Binder mutations against the Lj965 prophage protein

The target was the Lj965 prophage protein from Lactobacillus, possibly a single domain of it, with this sequence: MYSLKISGTVLNPAPQTMQVAIQDIDAKATRDAQGLLHRDRVATKRKINLSFGALTVSECARILASVKAEFFNVEYLDPETGQNKSGTFYVGDRTAPVYSFVDSVPVWKGLSFDLIEQ

Its site combined a helical patch (V57, S58, C60, A61 and L64) with strands and loops bearing the aromatic Y99, F101 and W108, the nonpolar A96, P97 and P106, and the polar D93, R94 and S104.

The starting minibinder met this surface mainly through its second and third helices, and had this sequence: SIRDMKKARYKRRLEEVKAEVEKVKRKHPRVRRQIEEKYQDLLALAKDFYRKLLEKSPGASVEEFDELMKESLDIYKVIFLDEVKKILRAN

In silico complex, binder last:
């Protein structure tokens, strides 16, 4: 299980998987006649994909509420540095969760979304 | 009856959602029809959850039922708003 904080609060339940991608942002990227890429890098941004296991209705609603703001602070373990980092993020598109009943209890599965650095 | 009270709570919650959706449609009149289609998707999901909650959790109190319905509708509203954002980006 992975642990992170959103707006200073530990996300609970923790995501089942967390993948941190490091993305270079280029002002200009061109290829010459030999197909060699030339890049003019202006920024490096993080994208954090989160996937959740089975959730109660309350847990699913709470997770979605925690990322409702347009921008929010995220604290996470950065694999590039091996250290905790923080930054301002927003939510990309979400994978819609689906429910089923386990006996008398509704259980939500399939919630996934990206946190994208501003 | 308890079942009648649960139905009344569900209908009240749906009216609250309808009011919120009407605000979104008024804010974005150019895509109102597309927003309405996504709202119908929300209603279908809500109705399915309502029926299954009654069937699978008949022992839930009115208060427990109402809280589960509220929270499920909060989830569906997020999905609905995500779809509206996609419509706005495409238009």
């Amino acid at each position: 299980m992975y642990s992170l904080k959103i707006s200073g609060t530990v996300l609970n339940p923790a995501p089942q998987t967390m993948q941190v991608a490091i993305q270079d942002i280029d002002a200009k990227a061109t290829r010459d006649a030999q197909g060699l890429l030339h890049r003019d890098r202006v920024a490096t941004k993080r994208k954090i994909n989160l996937s959740f296991g089975a959730l109660t209705v309350s847990e699913c609603a709470r997770i979605l509420a925690s990322v409702k703001a347009e921008f929010f602070n995220v604290e996470y373990l950065d694999p590039e540095t091996g250290q905790n980092k923080s930054g301002t993020f927003y939510v990309g598109d979400r994978t819609a969760p689906v429910y089923s009943f386990v006996d008398s209890v509704p259980v939500w599965k399939g919630l996934s979304f990206d946190l994208i650095e501003q | 009856s308890i079942r009648d009270m649960k139905k009344a709570r569900y209908k009240r919650r749906l009216e609250e959602v309808k009011a919120e959706v009407e605000k979104v449609k008024r804010k974005h009149p150019r895509v109102r029809r597309q927003i309405e289609e996504k709202y119908q998707d929300l209603l279908a999901l809500a109705k399915d959850f309502y029926r299954k909650l009654l069937e699978k959790s008949p022992g839930a109190s009115v208060e427990e039922f109402d809280e589960l319905m509220k929270e499920s509708l909060d989830i569906y509203k997020v999905i609905f708003l995500d779809e509206v954002k996609k419509i706005l980006r495409a238009n």

All structures and outcomes here were computed, not measured, and real binding may differ. Each round mutated the baseline, meaning the best binder so far, and was judged against it.

The first round tried F49A, which was predicted to weaken binding. On the binder's second helix, F49 had rested against the target's Y99, P106 and W108, whereas alanine reached only Y99. The binder shifted, making new contacts but losing hydrogen bonds from its D48 and E71. A methyl group was probably too small to replace the ring.

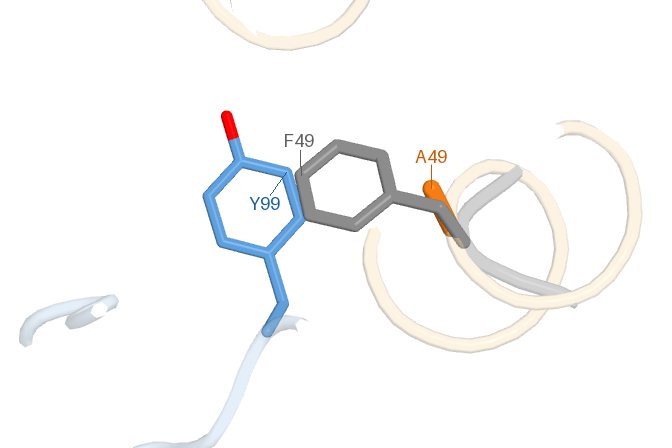
F49A beside target Y99, with the old binder laid onto the new pose, the old side chain in gray, the new one in orange and the target in blue. Here and below, any dashes link polar atoms that lie close in one sampled model; a bond that most other predictions lack is treated as absent in the text.

I75N, on the third helix, seemed to diminish predicted affinity greatly. Isoleucine had nestled among the target's C60, A61, L64 and W108, but with asparagine the binder could not be placed reliably. Burying an amide among nonpolar groups is costly, which may explain the loss.

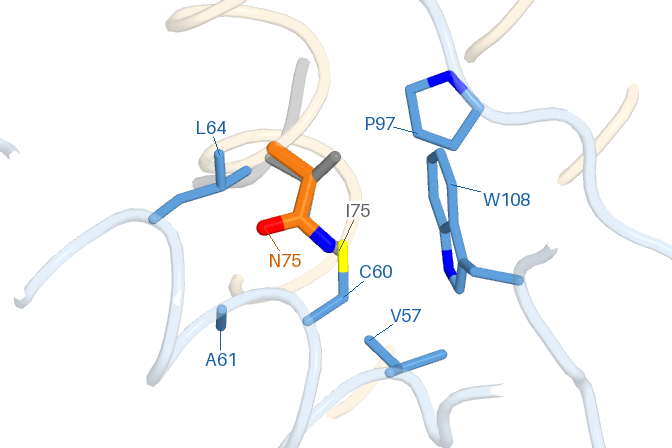
I75N with target C60, A61, L64 and W108.

I79M, compared with the baseline, produced tighter modelled binding and was carried forward. This third-helix position touched the target's A96 both before and after, so the contacts did not explain the gain. The flexible, unbranched methionine may have settled more comfortably against the loop.

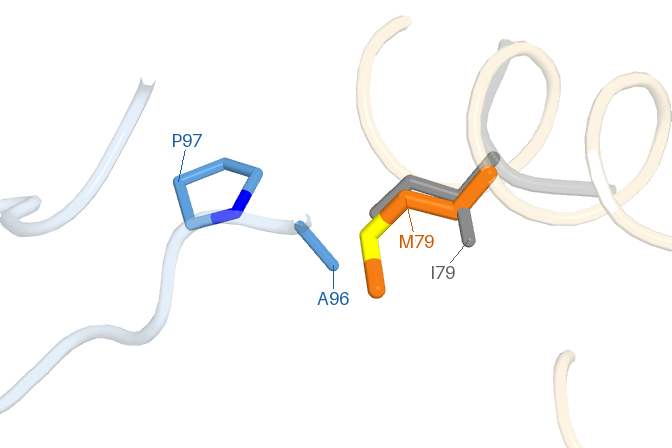
I79M with target A96 and P97.

Versus the new baseline, I75V was predicted to bind far worse. Valine still met the target's C60, A61, L64 and W108, and the binder's R89 even gained a salt bridge to target D93. Being one carbon shorter, valine presumably filled the space less completely despite keeping the same neighbours.

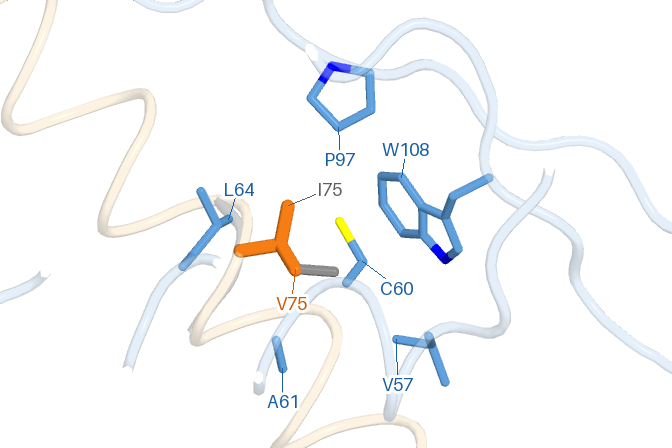
I75V with target C60, A61, L64 and W108.

With K52E in place, the target was engaged about as well as by the baseline in the prediction. Lysine, on the second helix, had leaned on the target's F101. Glutamate kept that contact and added packing and a hydrogen bond to Y99, while the binder's D48 lost its own bond to Y99. The changes may have cancelled, and K52 stayed.

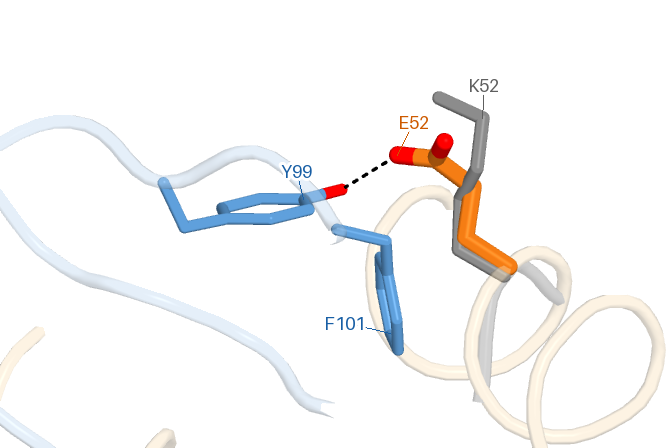
K52E with target Y99 and F101.

The bottom line on V78W was poorer predicted binding. Like valine, tryptophan lay against the target's L64 and R94 from the third helix, but binder F49 lost touch with target W108, and binder E71 with target V57. The bulky ring may have nudged the rest of the interface out of position.

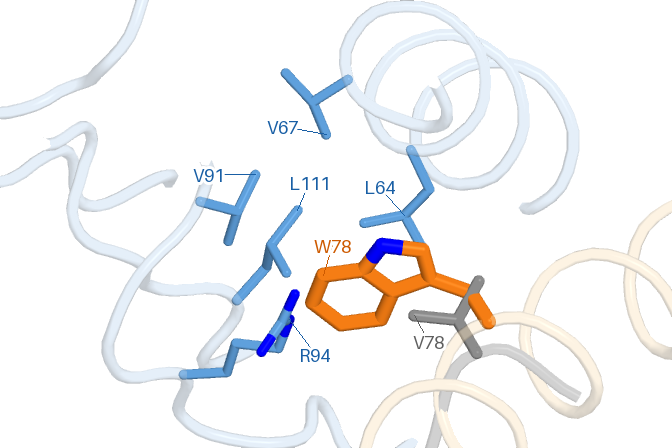
V78W with target L64, V67, V91, R94 and L111.

I75M was expected to weaken binding severely. Methionine kept the target's L64 and W108 and reached P97, but gave up C60 and A61 on the target helix. The swap that had helped at position 79 thus hurt here, suggesting that this spot depended on shape as well as hydrophobicity.

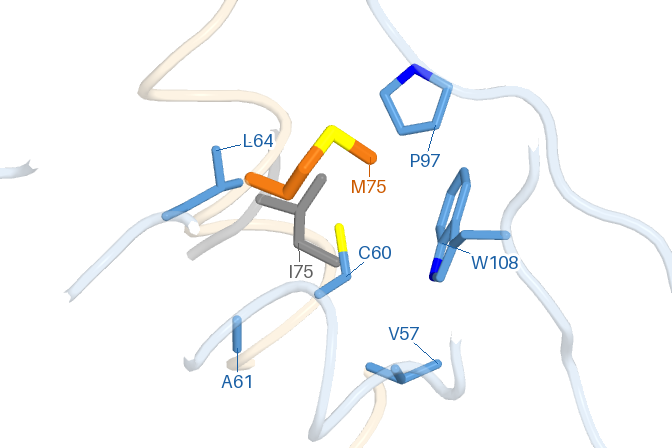
I75M with target C60, A61, L64, P97 and W108.

F49K appeared to diminish computed affinity sharply. Phenylalanine had contacted the target's Y99, P106 and W108, while the lysine variant yielded no trustworthy arrangement of the complex. A charged, flexible chain was probably a poor partner for those rings.

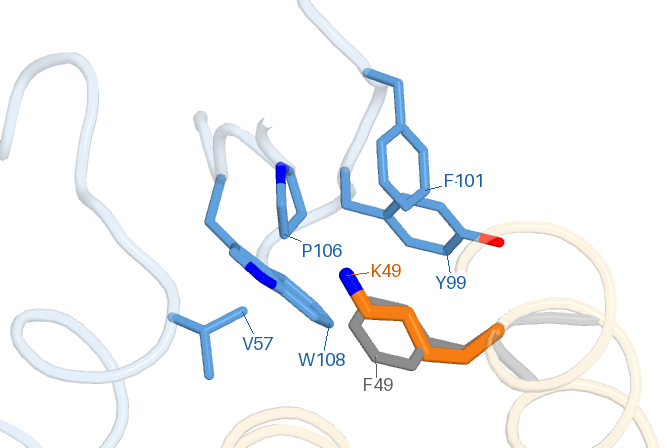
F49K laid onto the earlier design's pose, with target Y99, P106 and W108.

F49V, set against the baseline, produced much looser predicted binding. Where the ring had sat against the target's Y99, P106 and W108, no contacts could be assigned to valine, because the binder's placement was uncertain. Nonpolar character alone apparently could not replace the ring's reach and flat face.

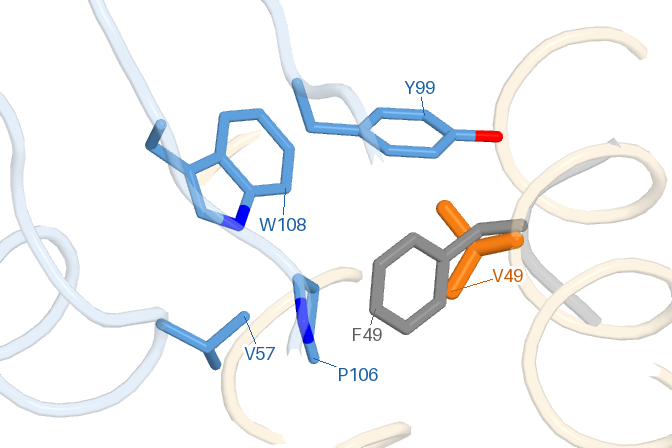
F49V laid onto the earlier design's pose, with target V57, Y99, P106 and W108.

Versus the baseline, F49W bound far worse in the model. Tryptophan retained the target's Y99 and P106 and added V57 and F101, but lost W108. Its larger ring presumably sat differently, and touching more residues did not amount to a better fit.

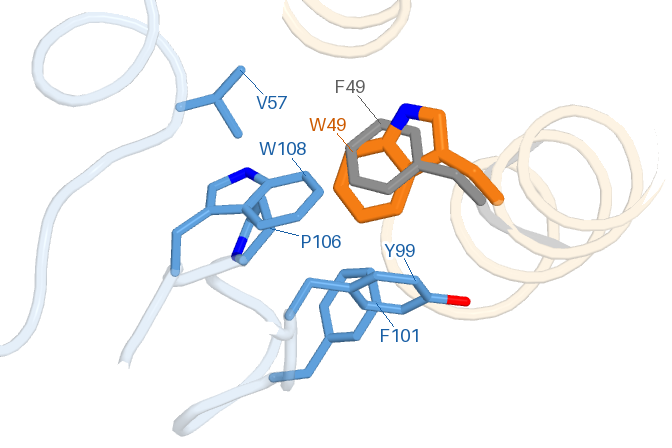
F49W with target V57, Y99, F101, P106 and W108.

With Y76M in place, the binder was predicted to engage the target better, and this mutation joined I79M in the baseline. Both side chains touched the target's W108 from the third helix. Elsewhere, binder L45, F49 and I75 gained contact with target Y99, F101 and V57, respectively, while some contacts lapsed, including that of F49 with W108. The slimmer methionine may have let its neighbours settle more snugly.

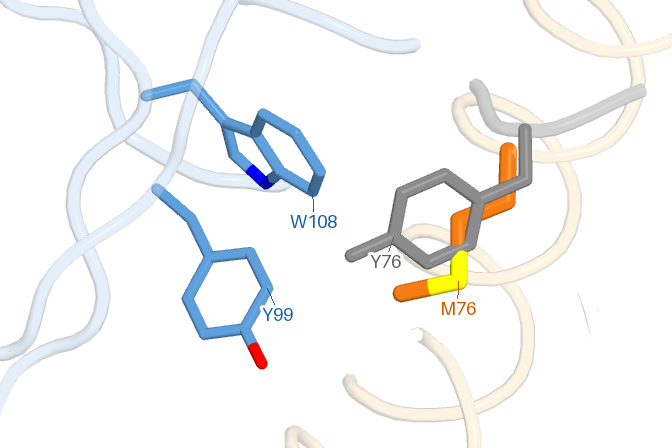
Y76M with target Y99 and W108.

The verdict on I75V, retried on this baseline, was much poorer predicted binding. Valine held on to the target's C60, A61, L64 and W108 but missed V57, which isoleucine now reached. A large penalty in both backgrounds supported the idea that the extra carbon filled useful space.

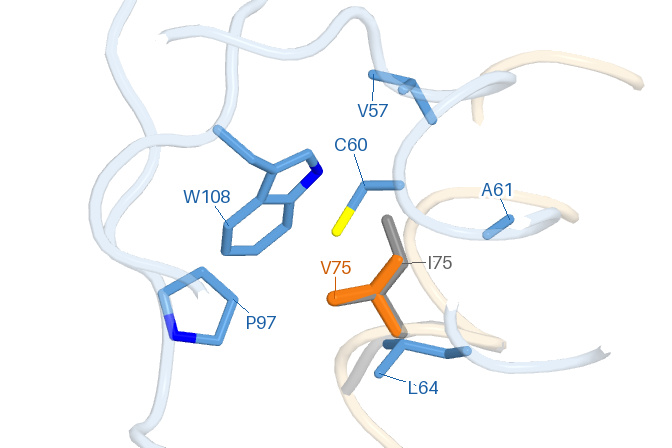
I75V with target V57, C60, A61, L64 and W108.

V78I was expected to weaken binding. Valine now touched only the target's L64, and isoleucine added R94, but binder I75 lost target V57. As with tryptophan, extra bulk at position 78 seemed to disturb packing elsewhere.

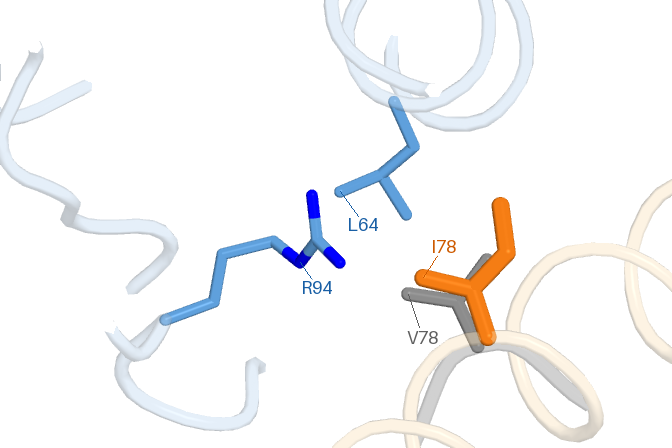
V78I with target L64 and R94.

L68V seemed to leave modelled affinity essentially intact. Either side chain met the target's V57 from the third helix, and no other contact changed. This position apparently tolerated a shorter nonpolar residue, though leucine was retained.

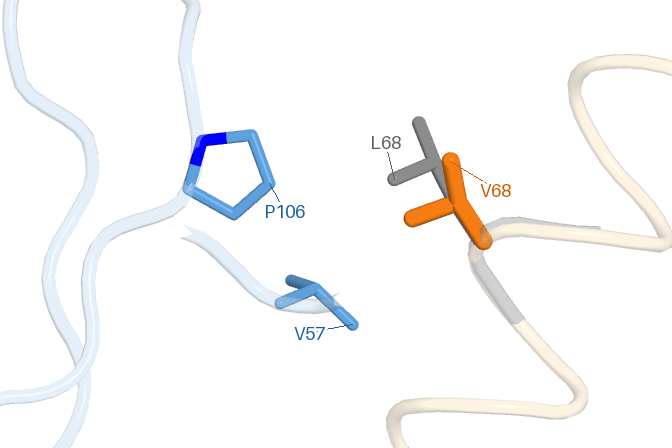
L68V with target V57 and P106.

L53E, compared with the baseline, produced far looser computed binding. Leucine, on the second helix, had lain against the target's F101, and with glutamate no dependable bound structure emerged. Placing a carboxylate against a nonpolar ring was the likely problem.

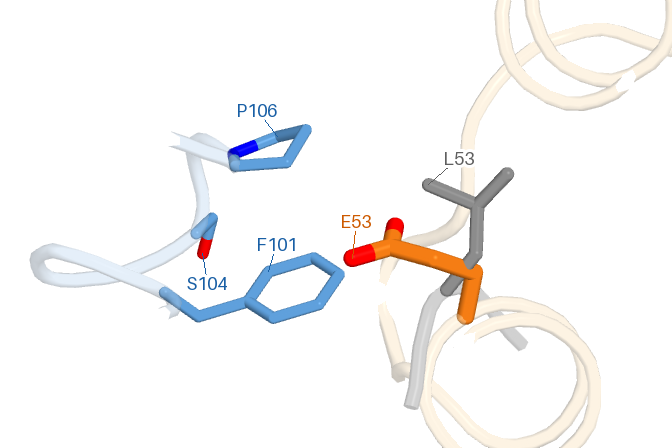
L53E laid onto the earlier design's pose, with target F101, S104 and P106.

Versus the baseline, E71N was predicted to bind about equally well, and it was not kept. Glutamate, on the third helix, had touched and hydrogen-bonded to the target's S58. Asparagine touched A61 instead, and binder I75 lost target V57. The hydrogen bond probably contributed little, as is common where water can substitute for a partner.

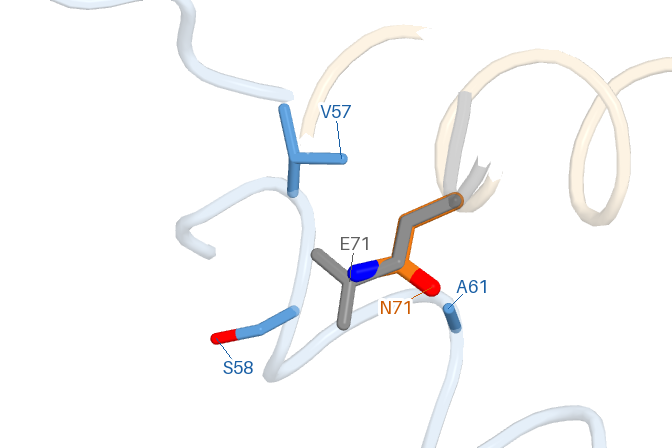
E71N with target V57, S58 and A61.

The best design overall carried Y76M/I79M. It had a confidently modelled interface and was predicted to bind far better than the start. Its sequence was: SIRDMKKARYKRRLEEVKAEVEKVKRKHPRVRRQIEEKYQDLLALAKDFYRKLLEKSPGASVEEFDELMKESLDIMKVMFLDEVKKILRAN

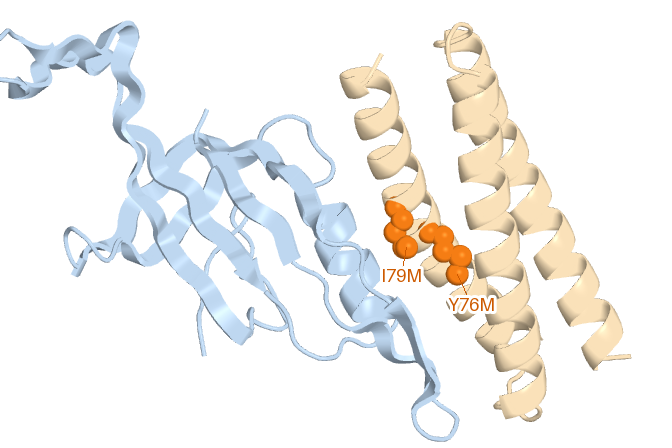
The whole final complex, with the target in pale blue, the binder in pale orange and the Y76M/I79M side chains as orange spheres.

Taken together, the predictions favored a closely fitted nonpolar core. On the binder's second helix, that meant phenylalanine at 49 against the target's Y99, F101 and P106, and leucine at 53 against F101. On the third, it meant isoleucine at 75 between the target helix and W108, a compact valine at 78 against L64, and flexible methionines at 76 and 79. In the final complex both methionines touched target W108, and M79 also met A96 and P97.

Binder positions 52, 68 and 71 each tolerated the one substitution tried. Salt bridges from binder D82 and R89 to target R94 and D93 were present, but their value went untested. The predictions argued against charge at 49 or 53, an amide at 75, added bulk at 78, and even chemically conservative changes to the size or shape of F49 and I75.